# Antibody Fv variants against a winged helix DNA-binding protein

Target, a winged helix DNA-binding protein from Actinomycetota: MAEWSFLTKHAAVLLCIAQDPGARLRDIAAAVDVTERTAHGIVADLAEGGYVVKKREGRRNSYQIQPHLPLHTPVGRERTIGEVLGVLMDGSTKRRSQRRA

Starting Fv, numbered sequentially along each chain: VH: DVQLQESGPSLVKPSQTLSLTCSVTGDLEEFEGLSWIRKFPGNRLEYMGYVDESDSVDYNPSLKSRISITRDTSKNQYYLDLNSVTTEDTATYYCANFAPRYWGQGTLVTVSA VL: DIVLTQSPATLSVTPGNSVSLSCRASQSVDNELHWYQQKSHESPRLLIKYASTRVSGIPSRFSGSGSGTDFTLSINSVETEDFGMYFCQQDKTNLVTFGGGTKLEIK

Predicted starting complex, target first:
Amino acid sequence: MAEWSFLTKHAAVLLCIAQDPGARLRDIAAAVDVTERTAHGIVADLAEGGYVVKKREGRRNSYQIQPHLPLHTPVGRERTIGEVLGVLMDGSTKRRSQRRA
Amino acid sequence: DVQLQESGPSLVKPSQTLSLTCSVTGDLEEFEGLSWIRKFPGNRLEYMGYVDESDSVDYNPSLKSRISITRDTSKNQYYLDLNSVTTEDTATYYCANFAPRYWGQGTLVTVSA
Amino acid sequence: DIVLTQSPATLSVTPGNSVSLSCRASQSVDNELHWYQQKSHESPRLLIKYASTRVSGIPSRFSGSGSGTDFTLSINSVETEDFGMYFCQQDKTNLVTFGGGTKLEIK
């Protein structure tokens, strides 16, 4: 059976962040099945594209998603990442507690 | 953007400790840790190890008995100590971010008597 | 340790021609294979990440392909500024390793 996923690792990392904005990179890496170095690189890609803003909150990082931005894809750009993440998270059980500081 | 600059001696005698400093400036909120990599004569690259933002380290097993990577967060400086050097440790030493994606300019260290 | 074998060791090319550089891993690294360029007296520059994703600012004549154990960096219509060393790097495992490099030189 070939190993594949509907989501890229970048999308999976975004979903992890949406579910827990204060997640540690090692926990994100474990959830997505990548090394911690790869998780750092993916978060850097997302930050470079403007999709997350990293904040240092005490001794941990906190990530703020920019949900208004369009999908990073050649198709479906009329949708935002916030719309897609909302569907995937089943928002009935998740509250966003992002702060801009 | 983040800027990385290596500094330290260019000549070290055999059996001594090679000590280098990497100074990090720029947008430090994006900086999450630091790696050391060296390039030998003949262009072979070797990953030496890293220290992350939690002071967790991981070293190349071939260097584990001789290497120490530390940092001083108040100065935004990272340090490489390599003990008991030989002429085989002659290389250009680079610091780079954790991933590594951004590399310093590198500093050549020659080990000779 | 994952060994990355690059071939050829040296590739001589006339500007304007296209080339392909090979990197073979001793075990699967999935798509966690990256390509760097290093010119004389310069630091390595990341060209391609995750086997095929070109880094922002890198000319479109550079492209990467492959997955698992066999990877290729292609340069269409080589320009004079492209000569130098090319390295592959994997980070599938905790110990990062690099290939031995391919020197791209003018024919």

All structures and binding outcomes described here were computed, and none was measured experimentally.

## 1. Heavy E30Q + light E32H + light Y50L

These changes removed two acids and an aromatic ring from CDR-H1, CDR-L1 and CDR-L2. The starting design had no reliable pose, so the old residues had no assignable partners. The variant was predicted to bind worse. It also lacked a dependable pose, leaving the loss unexplained, and the start remained the working design.

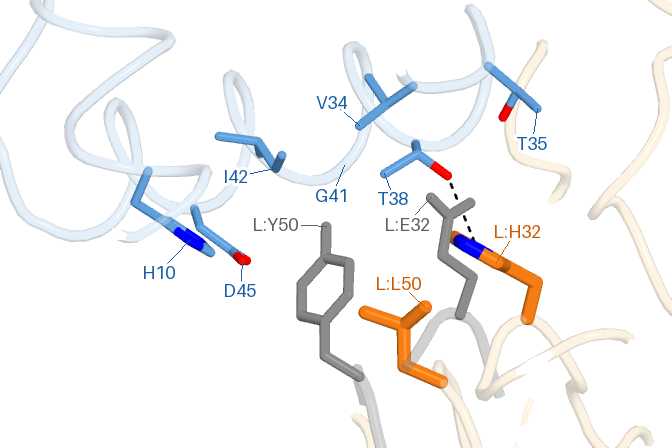
Light E32H + Y50L near target H10, T38 and D45, with old side chains gray, new ones orange and target residues blue in all close-ups. Here and below, any dashes link polar atoms that lie close in one sampled model; the description keeps to bonds found in a majority of the models.

## 2. Heavy S56D + light D91S

An acid was added to CDR-H2 and another removed from CDR-L3, both at positions without established contacts. The result was a predicted gain, and both changes were kept. In the pose that emerged, heavy D56 formed a salt bridge with target R24 and lay against R26, while light S91 grazed target R37. A carboxylate beside two arginines plausibly helped, although neither change was tested alone.

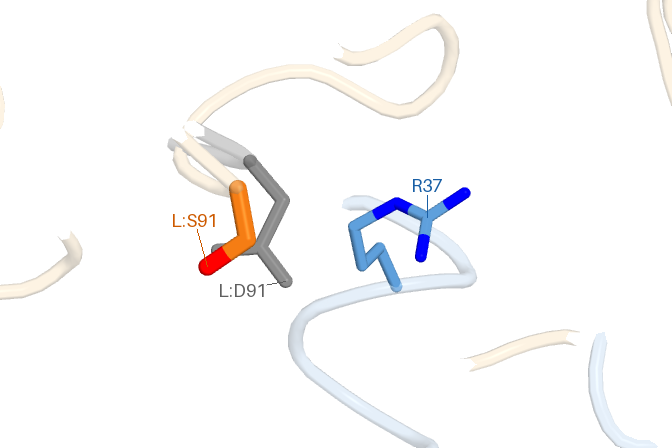
Light D91S beside target R37, with the two designs superposed.

## 3. Heavy F31N + heavy E53D + light S91D

Heavy F31 (CDR-H1) had only brushed target K54, with which heavy E53 (CDR-H2) formed a salt bridge. Light S91, marginally touching target R37, reverted to aspartate. This variant was predicted to bind better and became the working design.

Heavy N31 and D53 both hydrogen-bonded to target N61, and light D91 packed against target R37. Heavy T73 gained hydrogen bonds to target R56, while light T93 and N94 lost theirs to the target's E36–R37 segment. Short polar side chains may suit N61, but credit could not be divided.

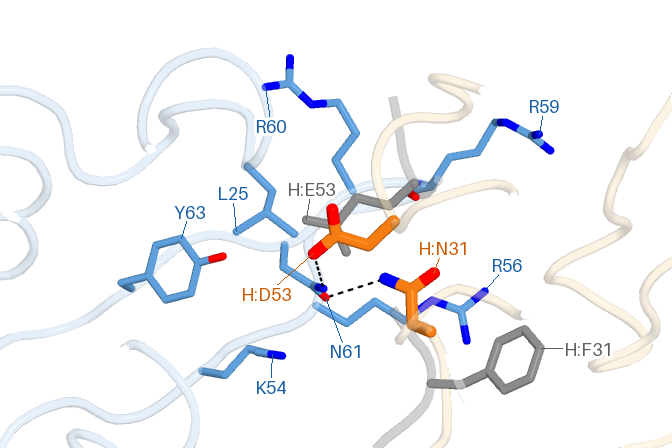
Heavy E53D + F31N near target K54, R56 and N61.

## 4. Heavy D55R + heavy V57I

In CDR-H2, D55 had formed a salt bridge with target R59, and the V57 backbone had hydrogen-bonded to target R26. A large predicted loss followed, and the pair was dropped. No reliable pose remained. Placing arginine opposite arginine probably turned attraction into repulsion, though the bulkier isoleucine may have contributed.

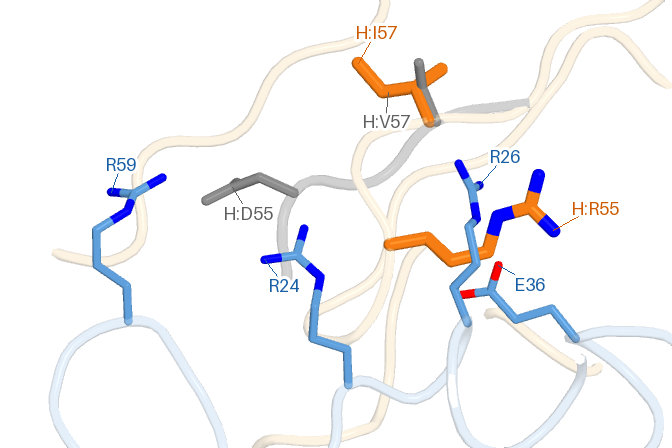
Heavy D55R + V57I overlaid on the working design's pose, near target R26 and R59.

## 5. Heavy S54A + heavy D56E

Heavy S54 had rested on target R24 and made a backbone hydrogen bond to it, while heavy D56 paired with R24 and lay against R26. The variant was predicted to bind far worse and was discarded. Heavy E56 bridged both arginines, but A54 kept only faint contact, and hydrogen bonds to target N61, R37 and R56 were lost elsewhere. Added salt bridges apparently could not offset a disturbed fit.

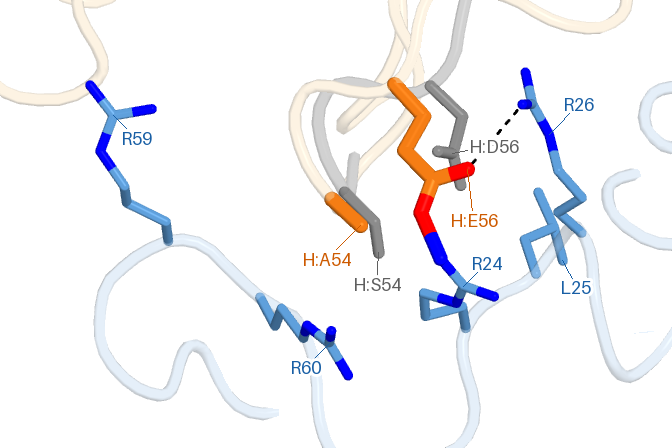
Heavy D56E + S54A beside target R24, R26 and R59.

## 6. Heavy Y50A + heavy D52Y + light D91G

Heavy Y50 (CDR-H2) had hydrogen-bonded to target R26 and E36. Heavy D52 sat against E36 despite their like charges, and light D91 against target R37. Predicted binding fell sharply, and the changes were not retained. The pose became uncertain. Any relief of charge repulsion was presumably outweighed by the added bulk or by stripping side chains that met the target's E36–R37 helix.

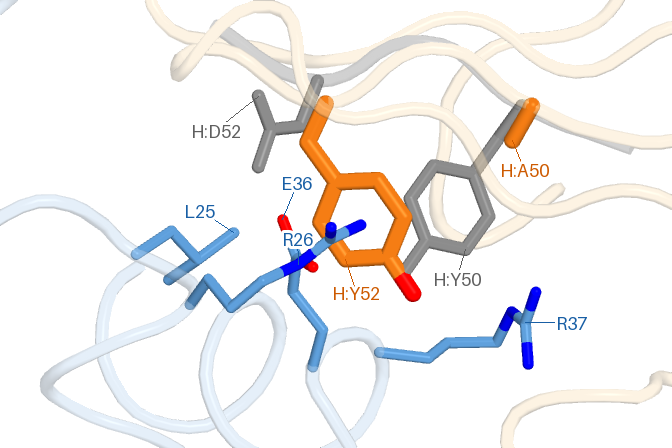
Heavy D52Y + Y50A overlaid on the working design's pose, near target R26, E36 and R37.

## 7. Heavy S54N + light K92I

Heavy S54 had been nestled against target R24, whereas light K92 (CDR-L3) scarcely reached target T35. The pair gave a large predicted loss and was set aside. No pose could be trusted. Since both smaller and larger replacements of S54 had accompanied losses, serine may fit this spot particularly well, but each came with another change.

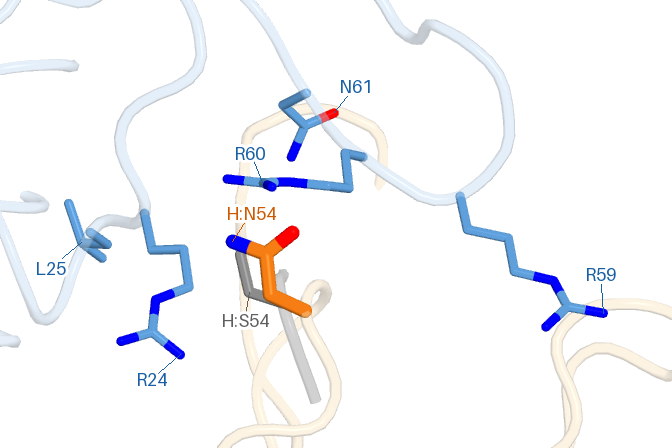
Heavy S54N near target R24, L25 and R59.

## 8. Heavy E32N + heavy D56E + light N94R

Heavy E32 (CDR-H1) had hydrogen-bonded to target H40, heavy D56 had paired with target R24, and light N94 (CDR-L3) had skimmed target T35, E36 and R37. Binding was predicted to be much worse, so the working design stood. The variant had no well-defined pose. Removing an acid and adding an arginine may have clashed with this largely basic surface.

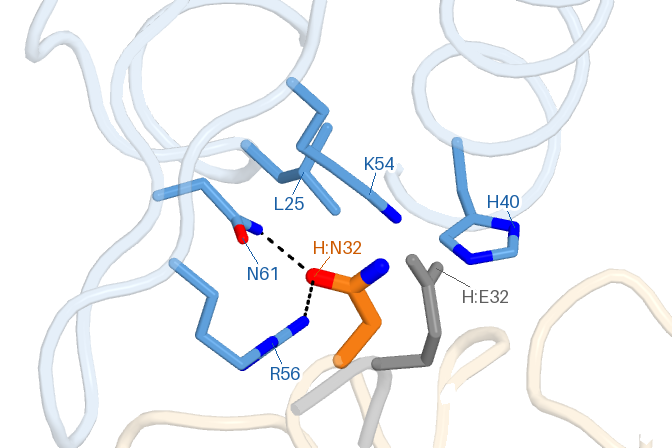
Heavy E32N near target H40, K54 and N61.

## 9. Heavy D53W + light V96Q

Heavy D53 had hydrogen-bonded to target N61, and light V96 (CDR-L3) had lightly touched target R37. The predicted loss was large, and neither change was kept. Without a reliable pose the cause was unclear, although tryptophan may have been too bulky for a small polar site.

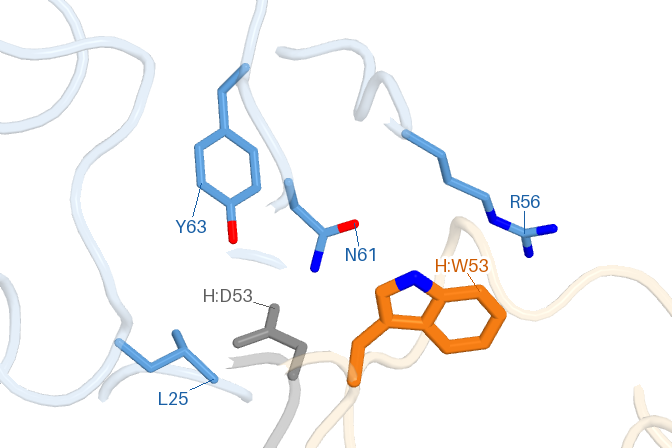
Heavy D53W near target L25, R56 and N61.

## 10. Heavy D56Y + heavy P100Q

Heavy D56 had engaged target R24 and R26, while heavy P100 (CDR-H3) lay at the fringe of target R37. This combination was predicted to bind far worse and was rejected. Heavy Y56 still packed against R26 without the salt bridge, and Q100 remained peripheral. The pose shifted, breaking hydrogen bonds to target R56, R59 and N61. The large ring or the loss of proline's rigidity could have been responsible.

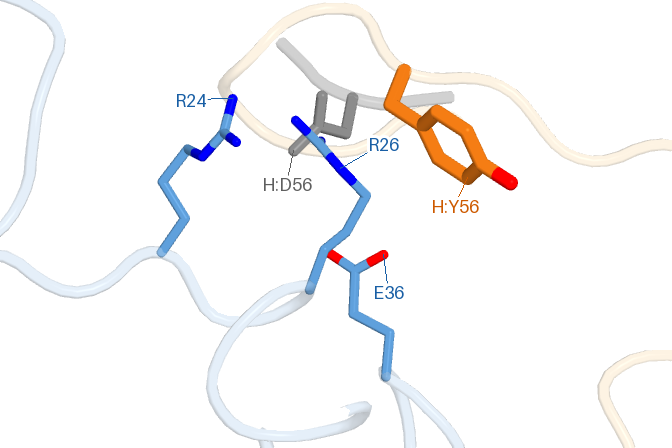
Heavy D56Y beside target R24, R26 and E36.

## 11. Heavy D56N + heavy F98L

Heavy D56 again started from its salt bridge with target R24. Heavy F98 (CDR-H3) had packed among target L25, E36, R37 and H40. The pair produced a predicted gain and entered the working design.

Heavy N56 kept only the contact with target R26, and L98 only that with target H40. The pose shifted, bringing heavy N97 and the A99 backbone onto H40, while heavy D53 left target N61 for R24 and L25. The smaller leucine may have let CDR-H3 settle closer to the helix. Charge at heavy 56 was dispensable here, suggesting that size mattered more.

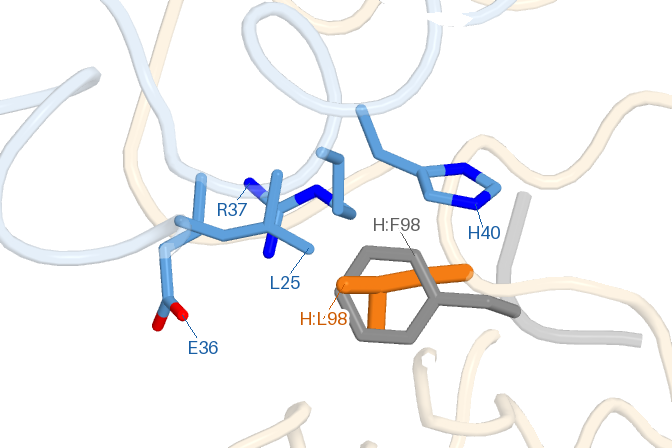
Heavy F98L among target L25, E36, R37 and H40.

## 12. Heavy E32D + light V96A

In the new pose, heavy E32 had hydrogen-bonded to target H40 and N61 and formed a salt bridge with K54. Light V96 had packed against target R37. Predicted binding improved, and both changes were carried forward. Heavy D32 preserved those polar interactions but no longer packed on K54, while light A96 only grazed R37. Shorter side chains may have eased crowding; the contacts alone did not explain the gain.

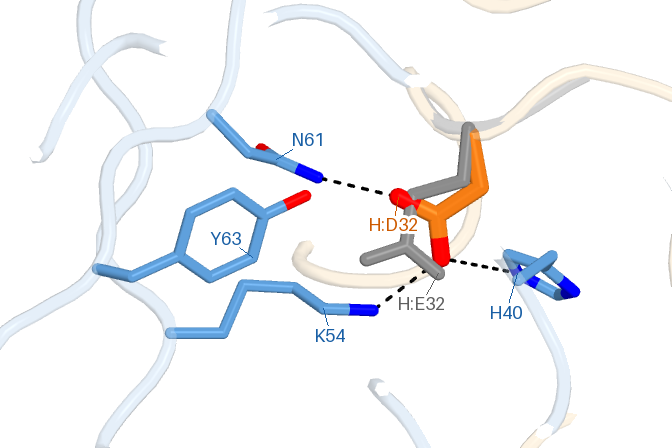
Heavy E32D beside target H40, K54 and N61.

## 13. Heavy D52R + heavy R101H + light T93H

Heavy D52 had sat against target E36. Heavy R101 (CDR-H3) had paired with target D45 and hydrogen-bonded to the G41 backbone, and light T93 (CDR-L3) had made a backbone hydrogen bond to target R37. A large predicted loss ruled the set out.

Light H93 kept its bond, but heavy R52 hardly reached E36 and heavy H101 had no stable contact. The pose moved, and heavy L28 lost its hold on target K54, K55 and N61. Histidine probably lacked the reach and charge needed for D45.

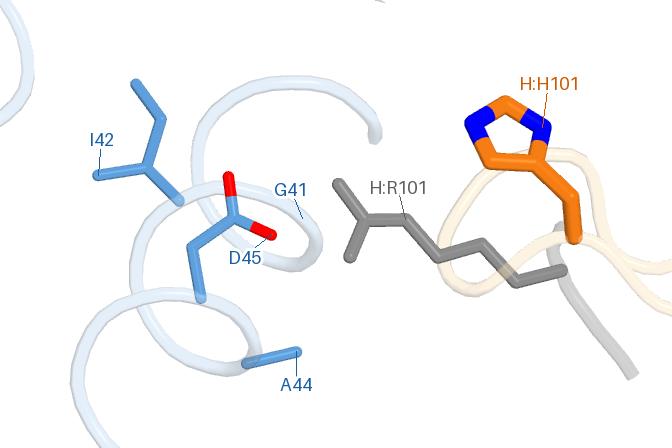
Heavy R101H near target G41, A44 and D45.

## 14. Heavy D52E + heavy D53G

Next to heavy D52, which faced target E36, heavy D53 had formed a salt bridge with target R24 and a hydrogen bond to the L25 backbone. The variant was predicted to bind worse and was not adopted. Heavy E52 reached L25 but stayed near E36's like charge, G53 made no lasting contact, and heavy L28 again lost contacts. Removal of the D53 carboxylate was a likely cost.

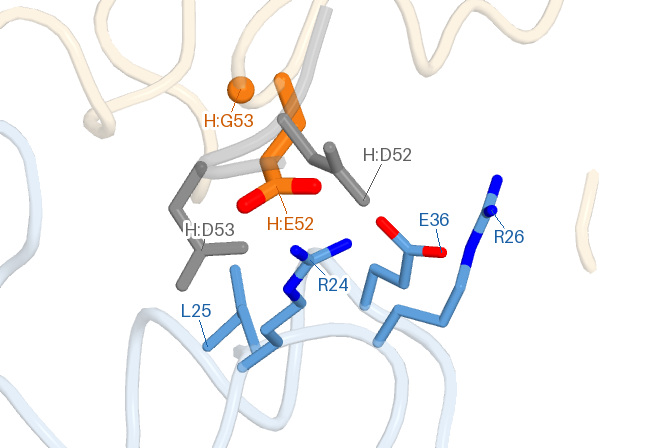
Heavy D52E + D53G near target R24, L25 and E36.

## 15. Heavy D53Q + light Y50K + light S56R

Heavy D53 had gripped target R24 and L25. In CDR-L2, light Y50 had packed on target H10 and D45 and hydrogen-bonded to D45, while light S56 barely met target E48. The outcome was a large predicted loss, leaving the working design unchanged.

Heavy Q53 hydrogen-bonded to target N61 instead, light K50 only brushed target T38 and I42, and light R56 found no steady partner. Neither new base paired with a target acid, so established interactions were apparently surrendered for little return.

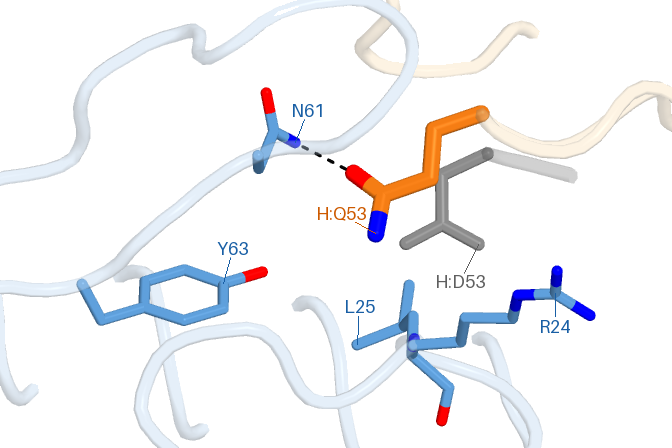
Heavy D53Q near target R24, L25 and N61.

## 16. Heavy Y50N + light Y50F

Both tyrosines had combined packing with a hydrogen bond, heavy Y50 to target E36 and light Y50 to target D45. Replacing them was predicted to weaken binding, and both tyrosines were retained. Heavy N50 merely grazed target R37. Light F50 packed more broadly, adding target T38, G41 and I42, but lacked the hydroxyl for D45. The lost hydrogen bonds may have outweighed the extra packing.

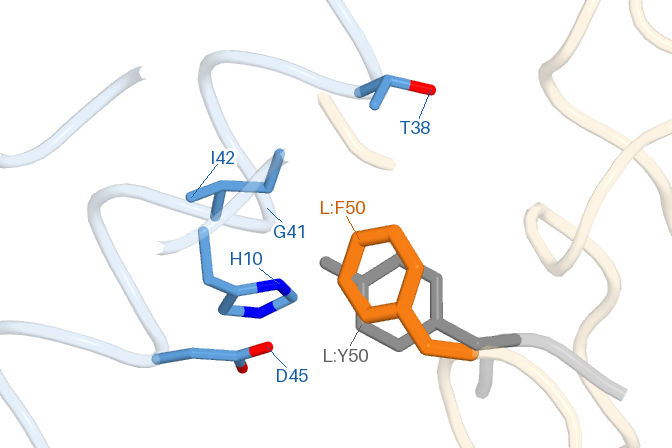
Light Y50F among target H10, T38, G41, I42 and D45.

## Final design and the target's preferences

The best design came from trial 12 and carried heavy F31N + E32D + E53D + S56N + F98L and light V96A. It was predicted to bind far better than the start, with a confidently modelled interface.

Final sequence: VH: DVQLQESGPSLVKPSQTLSLTCSVTGDLEENDGLSWIRKFPGNRLEYMGYVDDSDNVDYNPSLKSRISITRDTSKNQYYLDLNSVTTEDTATYYCANLAPRYWGQGTLVTVSA VL: DIVLTQSPATLSVTPGNSVSLSCRASQSVDNELHWYQQKSHESPRLLIKYASTRVSGIPSRFSGSGSGTDFTLSINSVETEDFGMYFCQQDKTNLATFGGGTKLEIK

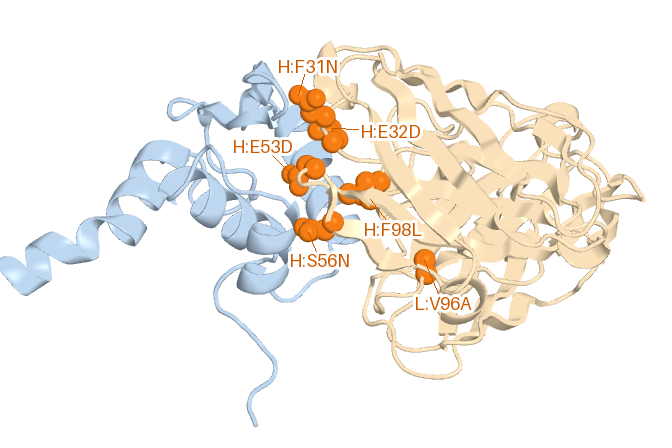
The final complex, with the target pale blue, the binder pale orange and side chains differing from the start as orange spheres.

Because changes always came in groups, preferences at single positions remain inferences. The predictions favored acids opposite the target's basic residues: heavy E29 and D32 at K54, heavy E30 at R56, heavy D53 at R24 and light D91 at R37. Heavy L28 packed along the target's K54–R56 strand, and the amide of heavy N31 suited target N61. Compact side chains were favored at heavy 56, against target R26, and leucine was retained at heavy 98, against target H40.

The target's acids called for different partners: tyrosine at heavy 50 for E36, and heavy R101, light K49 and light Y50 for D45. The predictions argued against bulky or basic substitutions in CDR-H2, replacing heavy S54, and removing the tyrosine hydroxyls or the charges of heavy D53 and R101. They also gave no support to replacing heavy D52, despite its like charge with target E36.